Side-chain changes in an antibody Fv against a DUF465 protein

The target was a DUF465 domain-containing protein from Rhodobacterales: MTDTATELSGTIKEIEEVDGCIADLETDARRDPDSKAARHNKFAVRALRRYKDRLVADRDKLLGDLTSG

The starting Fv, with heavy and light chains each numbered sequentially: VH: EVTLKESGPALVKPTQTLTLTCTFSGFSLTDYNVGVGWIRQPPGKALEWLANIYWNDDKAYNPSLKNRLTISKDTSKNQVVLTMTNMDPVDTATYYCARLGVSSYDVWGQGTMVTVSS VL: DIQMTQSPSSLSASVGDRVTITCLASEDILGALAWYQQKPGKAPKLLIYAADRLGSGVPSRFSGSGSGTDYTLTISSLQPEDFATYYCQQLKNRPFTFGGGTKVEIK

Predicted starting complex, target first:
């Protein structure tokens, strides 16, 4: 219980950090959308979204563990 | 296809014991991290959680009703049974059984109305 | 016990409106929150689980958000079949308490 709740809290915090990074990258890309930097930001966002998908799967598993006990 | 169905008496007298059976199909209560719960709803009022039983035979009860509730399962029959003692008119409600999934009750029975009256 | 305060208790809206319903938990529930839809005489139906995950077969106009104590259900464009009562439920700690409900009515 305590370990699951601690791990869940950490995973939620990481998701929030990733979302902040995505938001910043997308904002920067909109400033100069045809630039090389904007192209690189769009690639980075795709990678971060894949990482976020894994974090969300981890969160869902931890939530399942929390409610099953 | 997952389904659950509640069965039991529609009318009970005050002080009697209510026994409700949830019969389900499309899943097994031996499946990891699966549970079945009971939730009730008095006419025109909000939902109230009553009890859960889990695949590992762990049980959880609403503390405000704990002395009155007993939950059990028969995995071979795909049934869960709830017993509630000392019924009172305030216990008049629709009683639902539902499958407990990831942080939610993801499939519900249709409910059975139980009236407690003299 | 974790108290779930749901607001508003009722609202009137037109087809096509964006509708927002909130639930406040009395303590951090770590995203262990579900949203249900209930029509008169029918059982509740799961809409959202784990605060932000869409239930099976649920239209994408429904979404959930929030963390900690503050959670929101949003219907992006209200449809005629969405007039119902909505409930949140926390599943972090026993007893697994529900909000008081939000009745969404036709304007």

All structures and effects on binding described here came from computation, and are presumably reasonable estimates rather than measurements.

Trial 1. Light R53->K, applied to the starting design, yielded a looser predicted binder. In CDR-L2, the arginine had formed a salt bridge with target D60 and lain against that residue and target V56, despite the nearby positive charge of target R59. The lysine variant could not be placed on the target with confidence. Since lysine kept the charge, the longer reach or broad guanidinium group of arginine probably mattered as well. The starting design remained the running best.

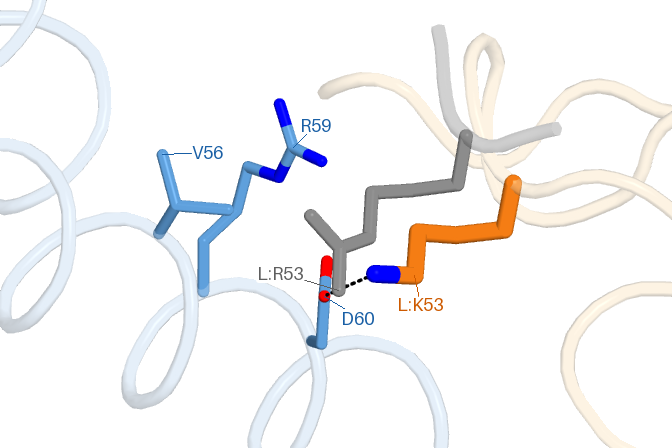
Light R53->K, with the old side chain in gray, the new one in orange, and target V56, R59 and D60 in blue. Dashes in these pictures mark polar contacts in a single prediction; the text goes by what most predictions agree on, which may be fewer bonds.

Trial 2. When light R53->M was introduced, binding was predicted to weaken. Methionine offered a flexible nonpolar chain that might have rested on target V56 without repelling target R59, but it had no charge to pair with target D60. No reliable complex emerged, which suggested that the salt bridge was worth more than relief from the repulsion.

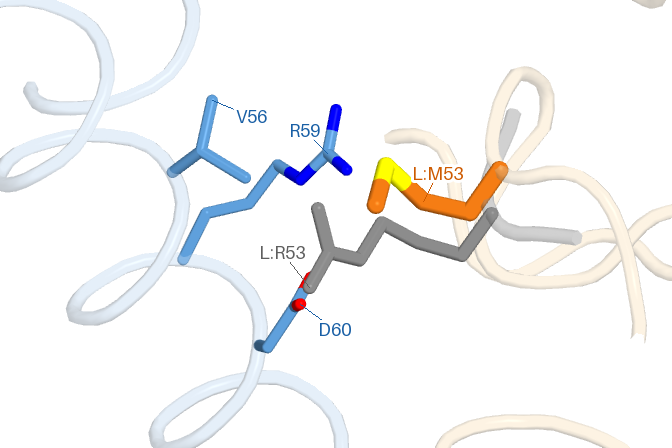
Light R53->M beside target V56, R59 and D60.

Trial 3. As far as predicted binding went, light R53->D was detrimental. The change put a short acidic side chain where arginine had paired with the acidic target D60. Any attraction to target R59 apparently failed to compensate, although the variant's position was too uncertain to show its contacts.

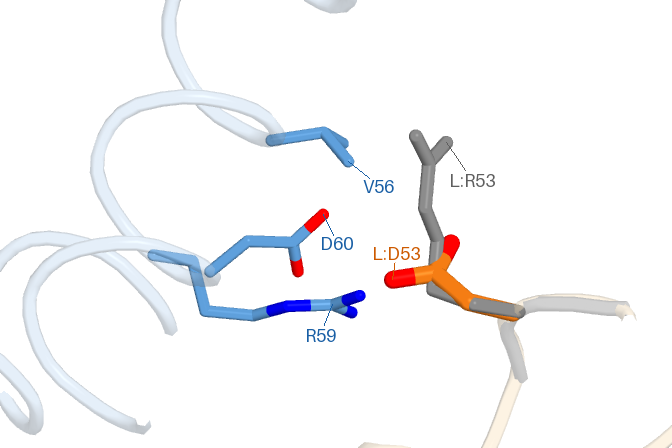
Light R53->D, laid onto the earlier design's pose, with target V56, R59 and D60.

Trial 4. The change light A50->Q, also in CDR-L2, gave a binder expected to hold the target more loosely. Alanine had only grazed target R59, D60 and L63, and the glutamine variant had no well-defined binding geometry. Those faint contacts may have marked a narrow gap, with room for a methyl group but little more.

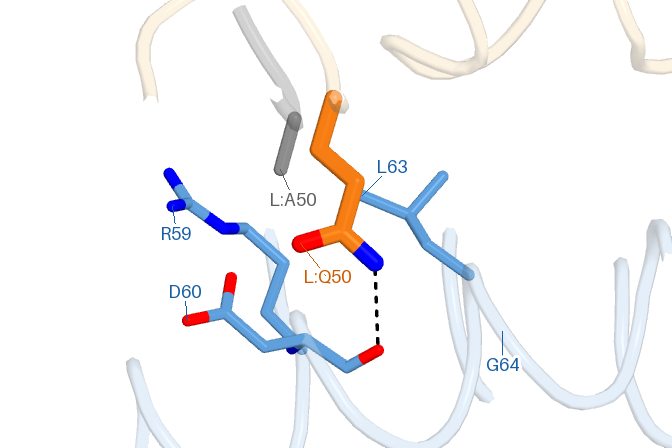
Light A50->Q near target R59, D60, L63 and G64.

Trial 5. With heavy S103->V introduced into CDR-H3, modelled binding weakened. Serine had made marginal contact with target L63 and T67. Valine might have seemed a natural partner for a leucine, but the variant could not be docked convincingly. Its branched side chain may have crowded the site or altered the loop.

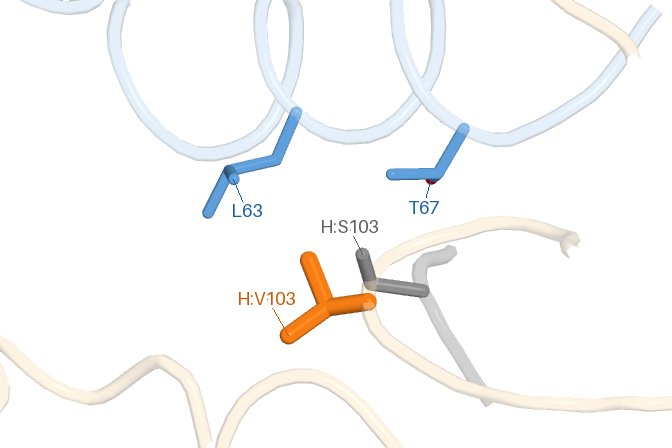
Heavy S103->V with target L63 and T67.

Trial 6. For computed binding, light A50->L was unfavorable. Leucine offered more nonpolar surface than alanine near target R59, D60 and L63, yet no trustworthy arrangement of the complex resulted. With a polar and a nonpolar replacement both faring worse, size seemed a likelier cause than polarity.

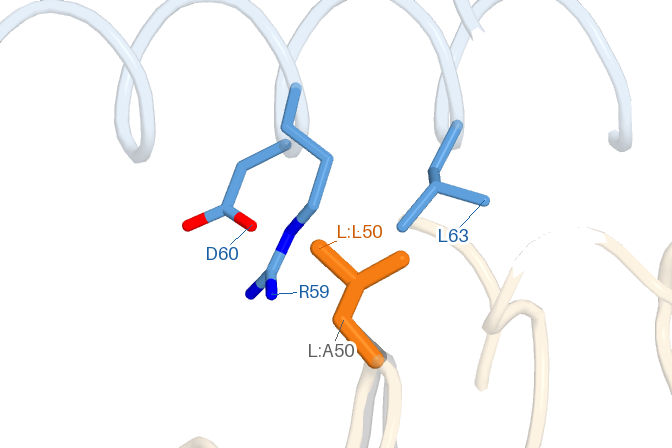
Light A50->L, superimposed on the earlier design's pose, with target R59, D60 and L63.

Trial 7. Light K92->L, made in CDR-L3, produced a weaker binder in the prediction. Lysine had only brushed target L66, and leucine could in principle have made a hydrophobic contact there. The variant's placement was unresolved, however, and the faint original contact did not explain the loss.

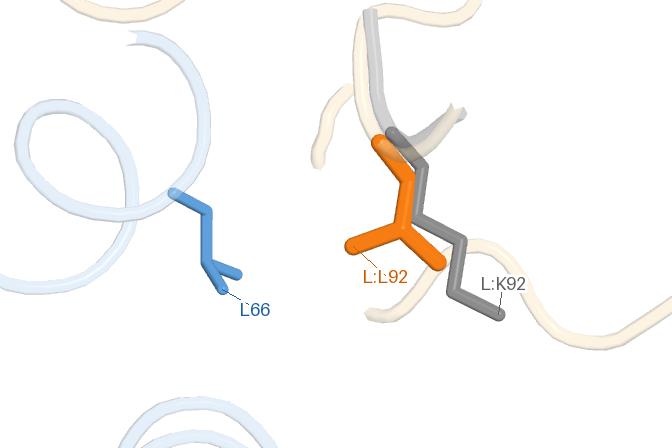
Light K92->L next to target L66.

Trial 8. When light R94->S was introduced into CDR-L3, predicted binding stayed about the same. Neither arginine nor serine held a persistent contact with the target in this comparison, which was consistent with tolerance of a considerable difference in size and charge. The change was not carried forward.

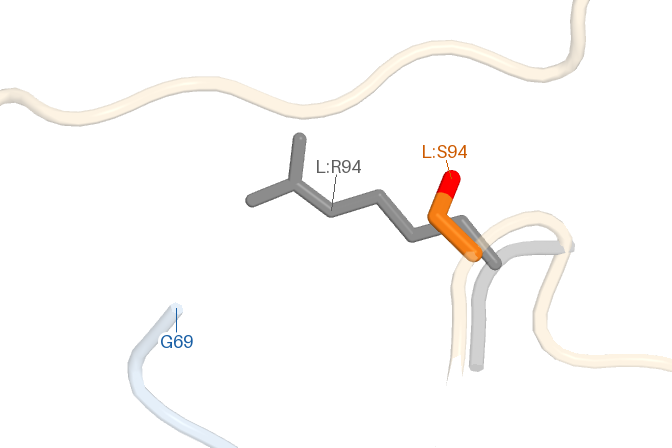
Light R94->S shown with target G69.

Trial 9. In terms of expected binding, light L91->T was detrimental. This CDR-L3 leucine had rested against target T67. The shorter, more polar threonine presumably covered that residue less well, though the modelled complex was too doubtful to confirm it.

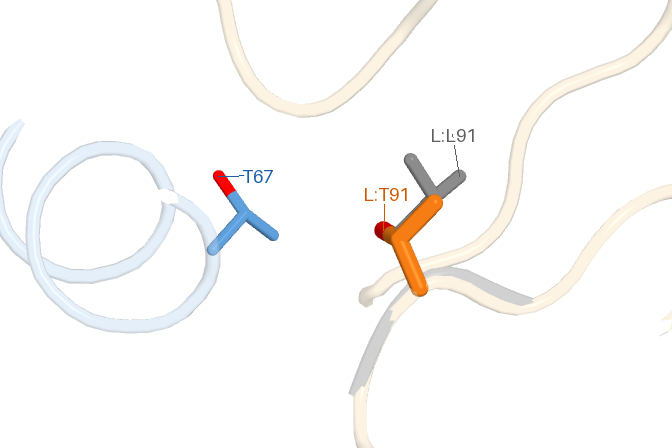
Light L91->T, laid onto the earlier design's pose, with target T67.

Trial 10. Light G31->Q, applied in CDR-L1, yielded a tighter predicted binder. Glycine, having no side chain, had scarcely reached target L63. Glutamine lay against target I12 and formed a hydrogen bond with target R59, engaging two helical positions far apart in sequence. Its methylene groups suited a nonpolar neighbor and its amide could accept a hydrogen bond from arginine, a combination that probably accounted for the gain. This variant became the running best.

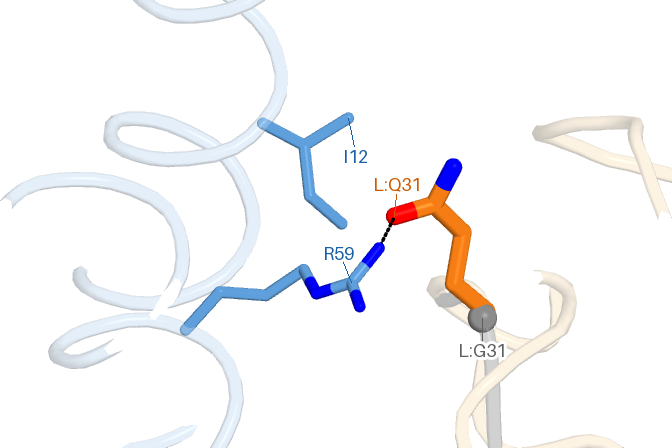
Light G31->Q with target I12 and R59.

Trial 11. With heavy L100->T introduced into CDR-H3, computed binding remained close to that of the running best. Leucine had just skimmed target T67, while threonine kept no lasting contact with the target. So slight an interaction apparently contributed little at this stage, and leucine was retained.

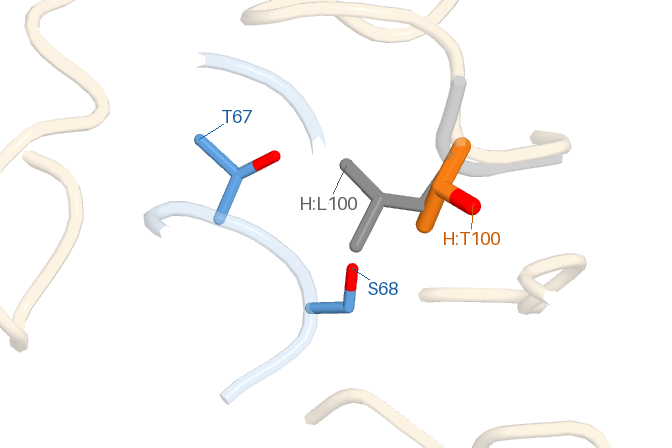
Heavy L100->T near target T67 and S68.

Trial 12. As far as modelled binding went, light A50->E was strongly detrimental. In the running best, the alanine's backbone formed a hydrogen bond with target R59; the glutamate variant had no dependable bound structure. Like glutamine and leucine, glutamate was probably too large, and its charge may also have been repelled by target D60.

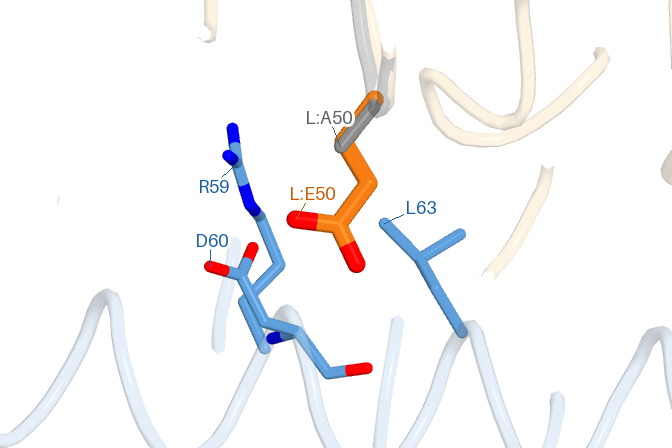
Light A50->E, overlaid on the earlier design's pose, with target R59, D60 and L63.

Trial 13. The change light R53->Y gave a binder predicted to be far looser than the running best. Arginine, still close to target R59, had maintained its contact with target V56 and its salt bridge with target D60. Where the tyrosine variant sat was unclear, but a rigid, neutral ring could not have supplied that ion pair. As with the earlier replacements, the result pointed to a need for both reach and positive charge.

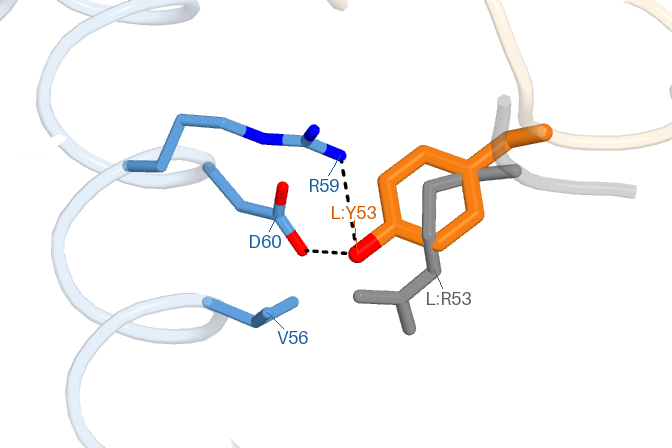
Light R53->Y beside target V56, R59 and D60.

Trial 14. When heavy V102->F was introduced into CDR-H3, expected binding weakened. Valine had leaned on target D60, and phenylalanine kept that contact while extending to target G64. Elsewhere, however, light A50 lost its backbone hydrogen bond to target R59, and light R53 no longer lay against target V56. The ring may have wedged CDR-L2 away from the helix, costing more than the local contact gained.

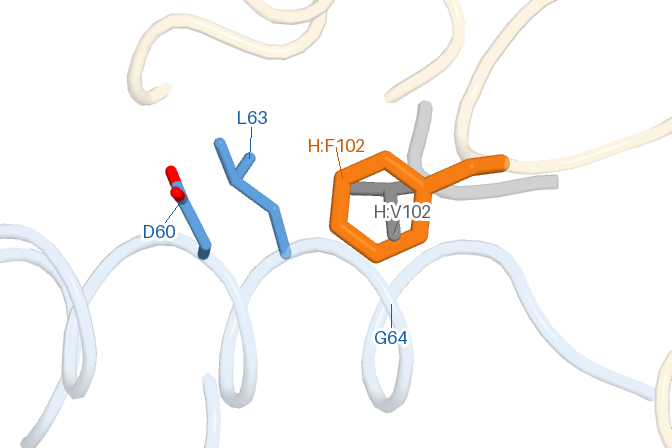
Heavy V102->F with target D60, L63 and G64.

Trial 15. For predicted binding, light L30->F in CDR-L1 was unfavorable. Leucine and phenylalanine both covered target A5, L8 and S9, and the variant even gained a contact between light K92 and target L66. The contacts therefore did not explain the result; the flat ring may simply have fitted the helical surface less well.

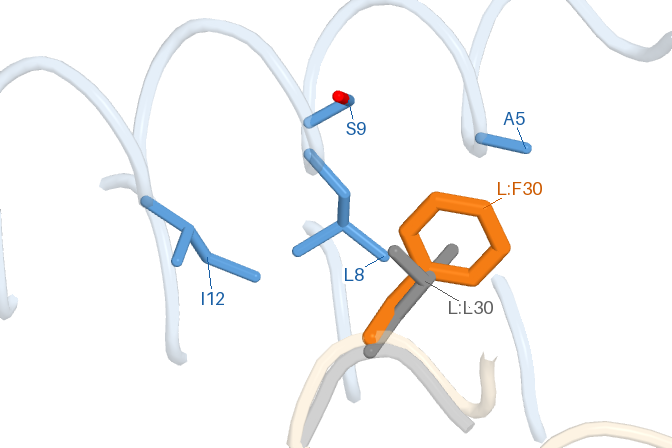
Light L30->F near target A5, L8, S9 and I12.

Trial 16. Heavy V102->G, applied to the running best, yielded a binder computed to be tighter. Valine's contact with target D60 disappeared, and glycine only grazed target G64 and T67. In exchange, heavy S103 settled against target L63 and light K92 against target L66. Removing the side chain plausibly let the loop flex or approach the helix more closely, a reading that also fitted the poorer result with phenylalanine. The change was carried forward alongside light Q31.

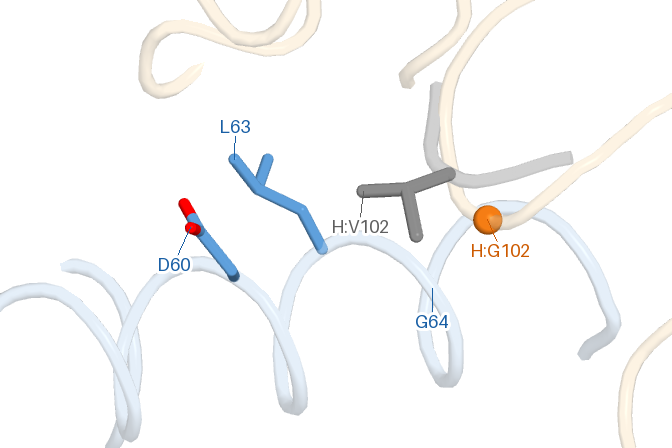
Heavy V102->G with target D60, L63 and G64.

Trial 17. With heavy Y54->W introduced into CDR-H2, binding was predicted to improve. Tyrosine had lain against target S68 and formed a hydrogen bond with the backbone of target T67. Tryptophan kept only the contact with target S68, and a hydrogen bond that light R94 had by then formed with the backbone of target G69 was also lost. The broader indole ring may have covered the end of the helix better, but the contacts alone did not account for the gain. The change was kept.

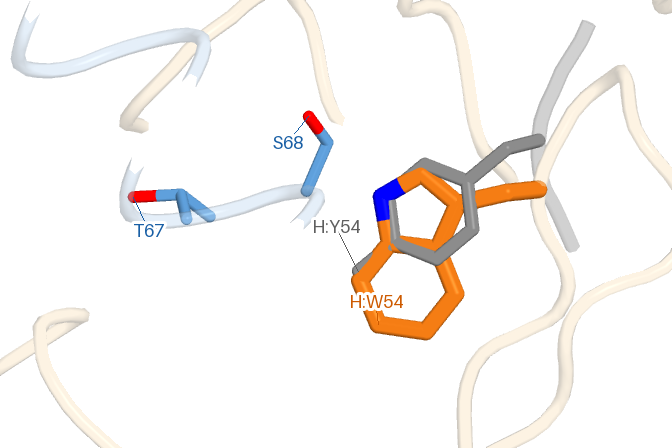
Heavy Y54->W beside target T67 and S68.

The best design overall combined light G31->Q, heavy V102->G and heavy Y54->W. Its interface was modelled with confidence, and it was predicted to bind far better than the start.

Its sequence was: VH: EVTLKESGPALVKPTQTLTLTCTFSGFSLTDYNVGVGWIRQPPGKALEWLANIWWNDDKAYNPSLKNRLTISKDTSKNQVVLTMTNMDPVDTATYYCARLGGSSYDVWGQGTMVTVSS VL: DIQMTQSPSSLSASVGDRVTITCLASEDILQALAWYQQKPGKAPKLLIYAADRLGSGVPSRFSGSGSGTDYTLTISSLQPEDFATYYCQQLKNRPFTFGGGTKVEIK

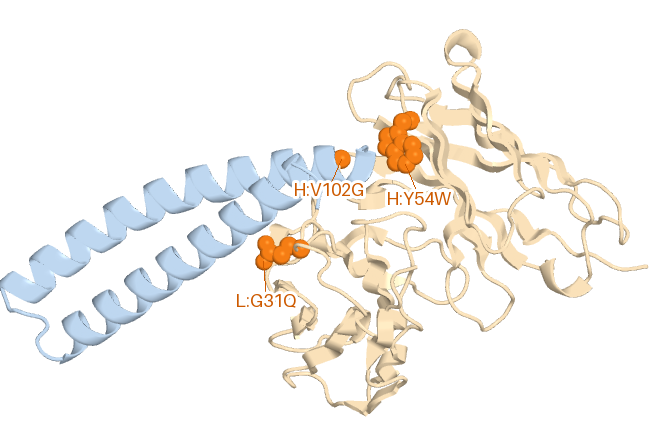
The whole final complex, with the target in pale blue, the binder in pale orange, and the side chains that differ from the start as orange spheres.

The predictions favored a binder that met target R59 and D60 with closely matched polar partners. Light D52 formed a salt bridge with target R59, which also made hydrogen bonds with light Q31 and the backbone of light A50. Target D60 was best served by arginine at light 53, and even lysine was a poorer substitute.

Along the target's N-terminal helical stretch, the preferred design placed light L30 on target A5, L8 and S9 and light Q31 on target I12, while light S67, in the framework, formed a hydrogen bond with target E16. Toward the C terminus, heavy S103 met target L63, light K92 met target L66, and the nonpolar side chains of light L91, light F96 and heavy L100 gathered around target T67. Target S68 lay against the large aromatic ring of heavy W54 and formed hydrogen bonds with heavy N33 and, through its backbone, light R94. Heavy L100 and light R94 had each tolerated a smaller polar replacement in earlier designs.

Near target D60 and L63, the predictions favored small residues: alanine at light 50, glycine at heavy 102 and serine at heavy 103. They argued against added bulk at those positions, above all glutamate at light 50, and against replacing light R53, especially with tyrosine. Phenylalanine at light 30, threonine at light 91 and leucine at light 92 were also disfavored.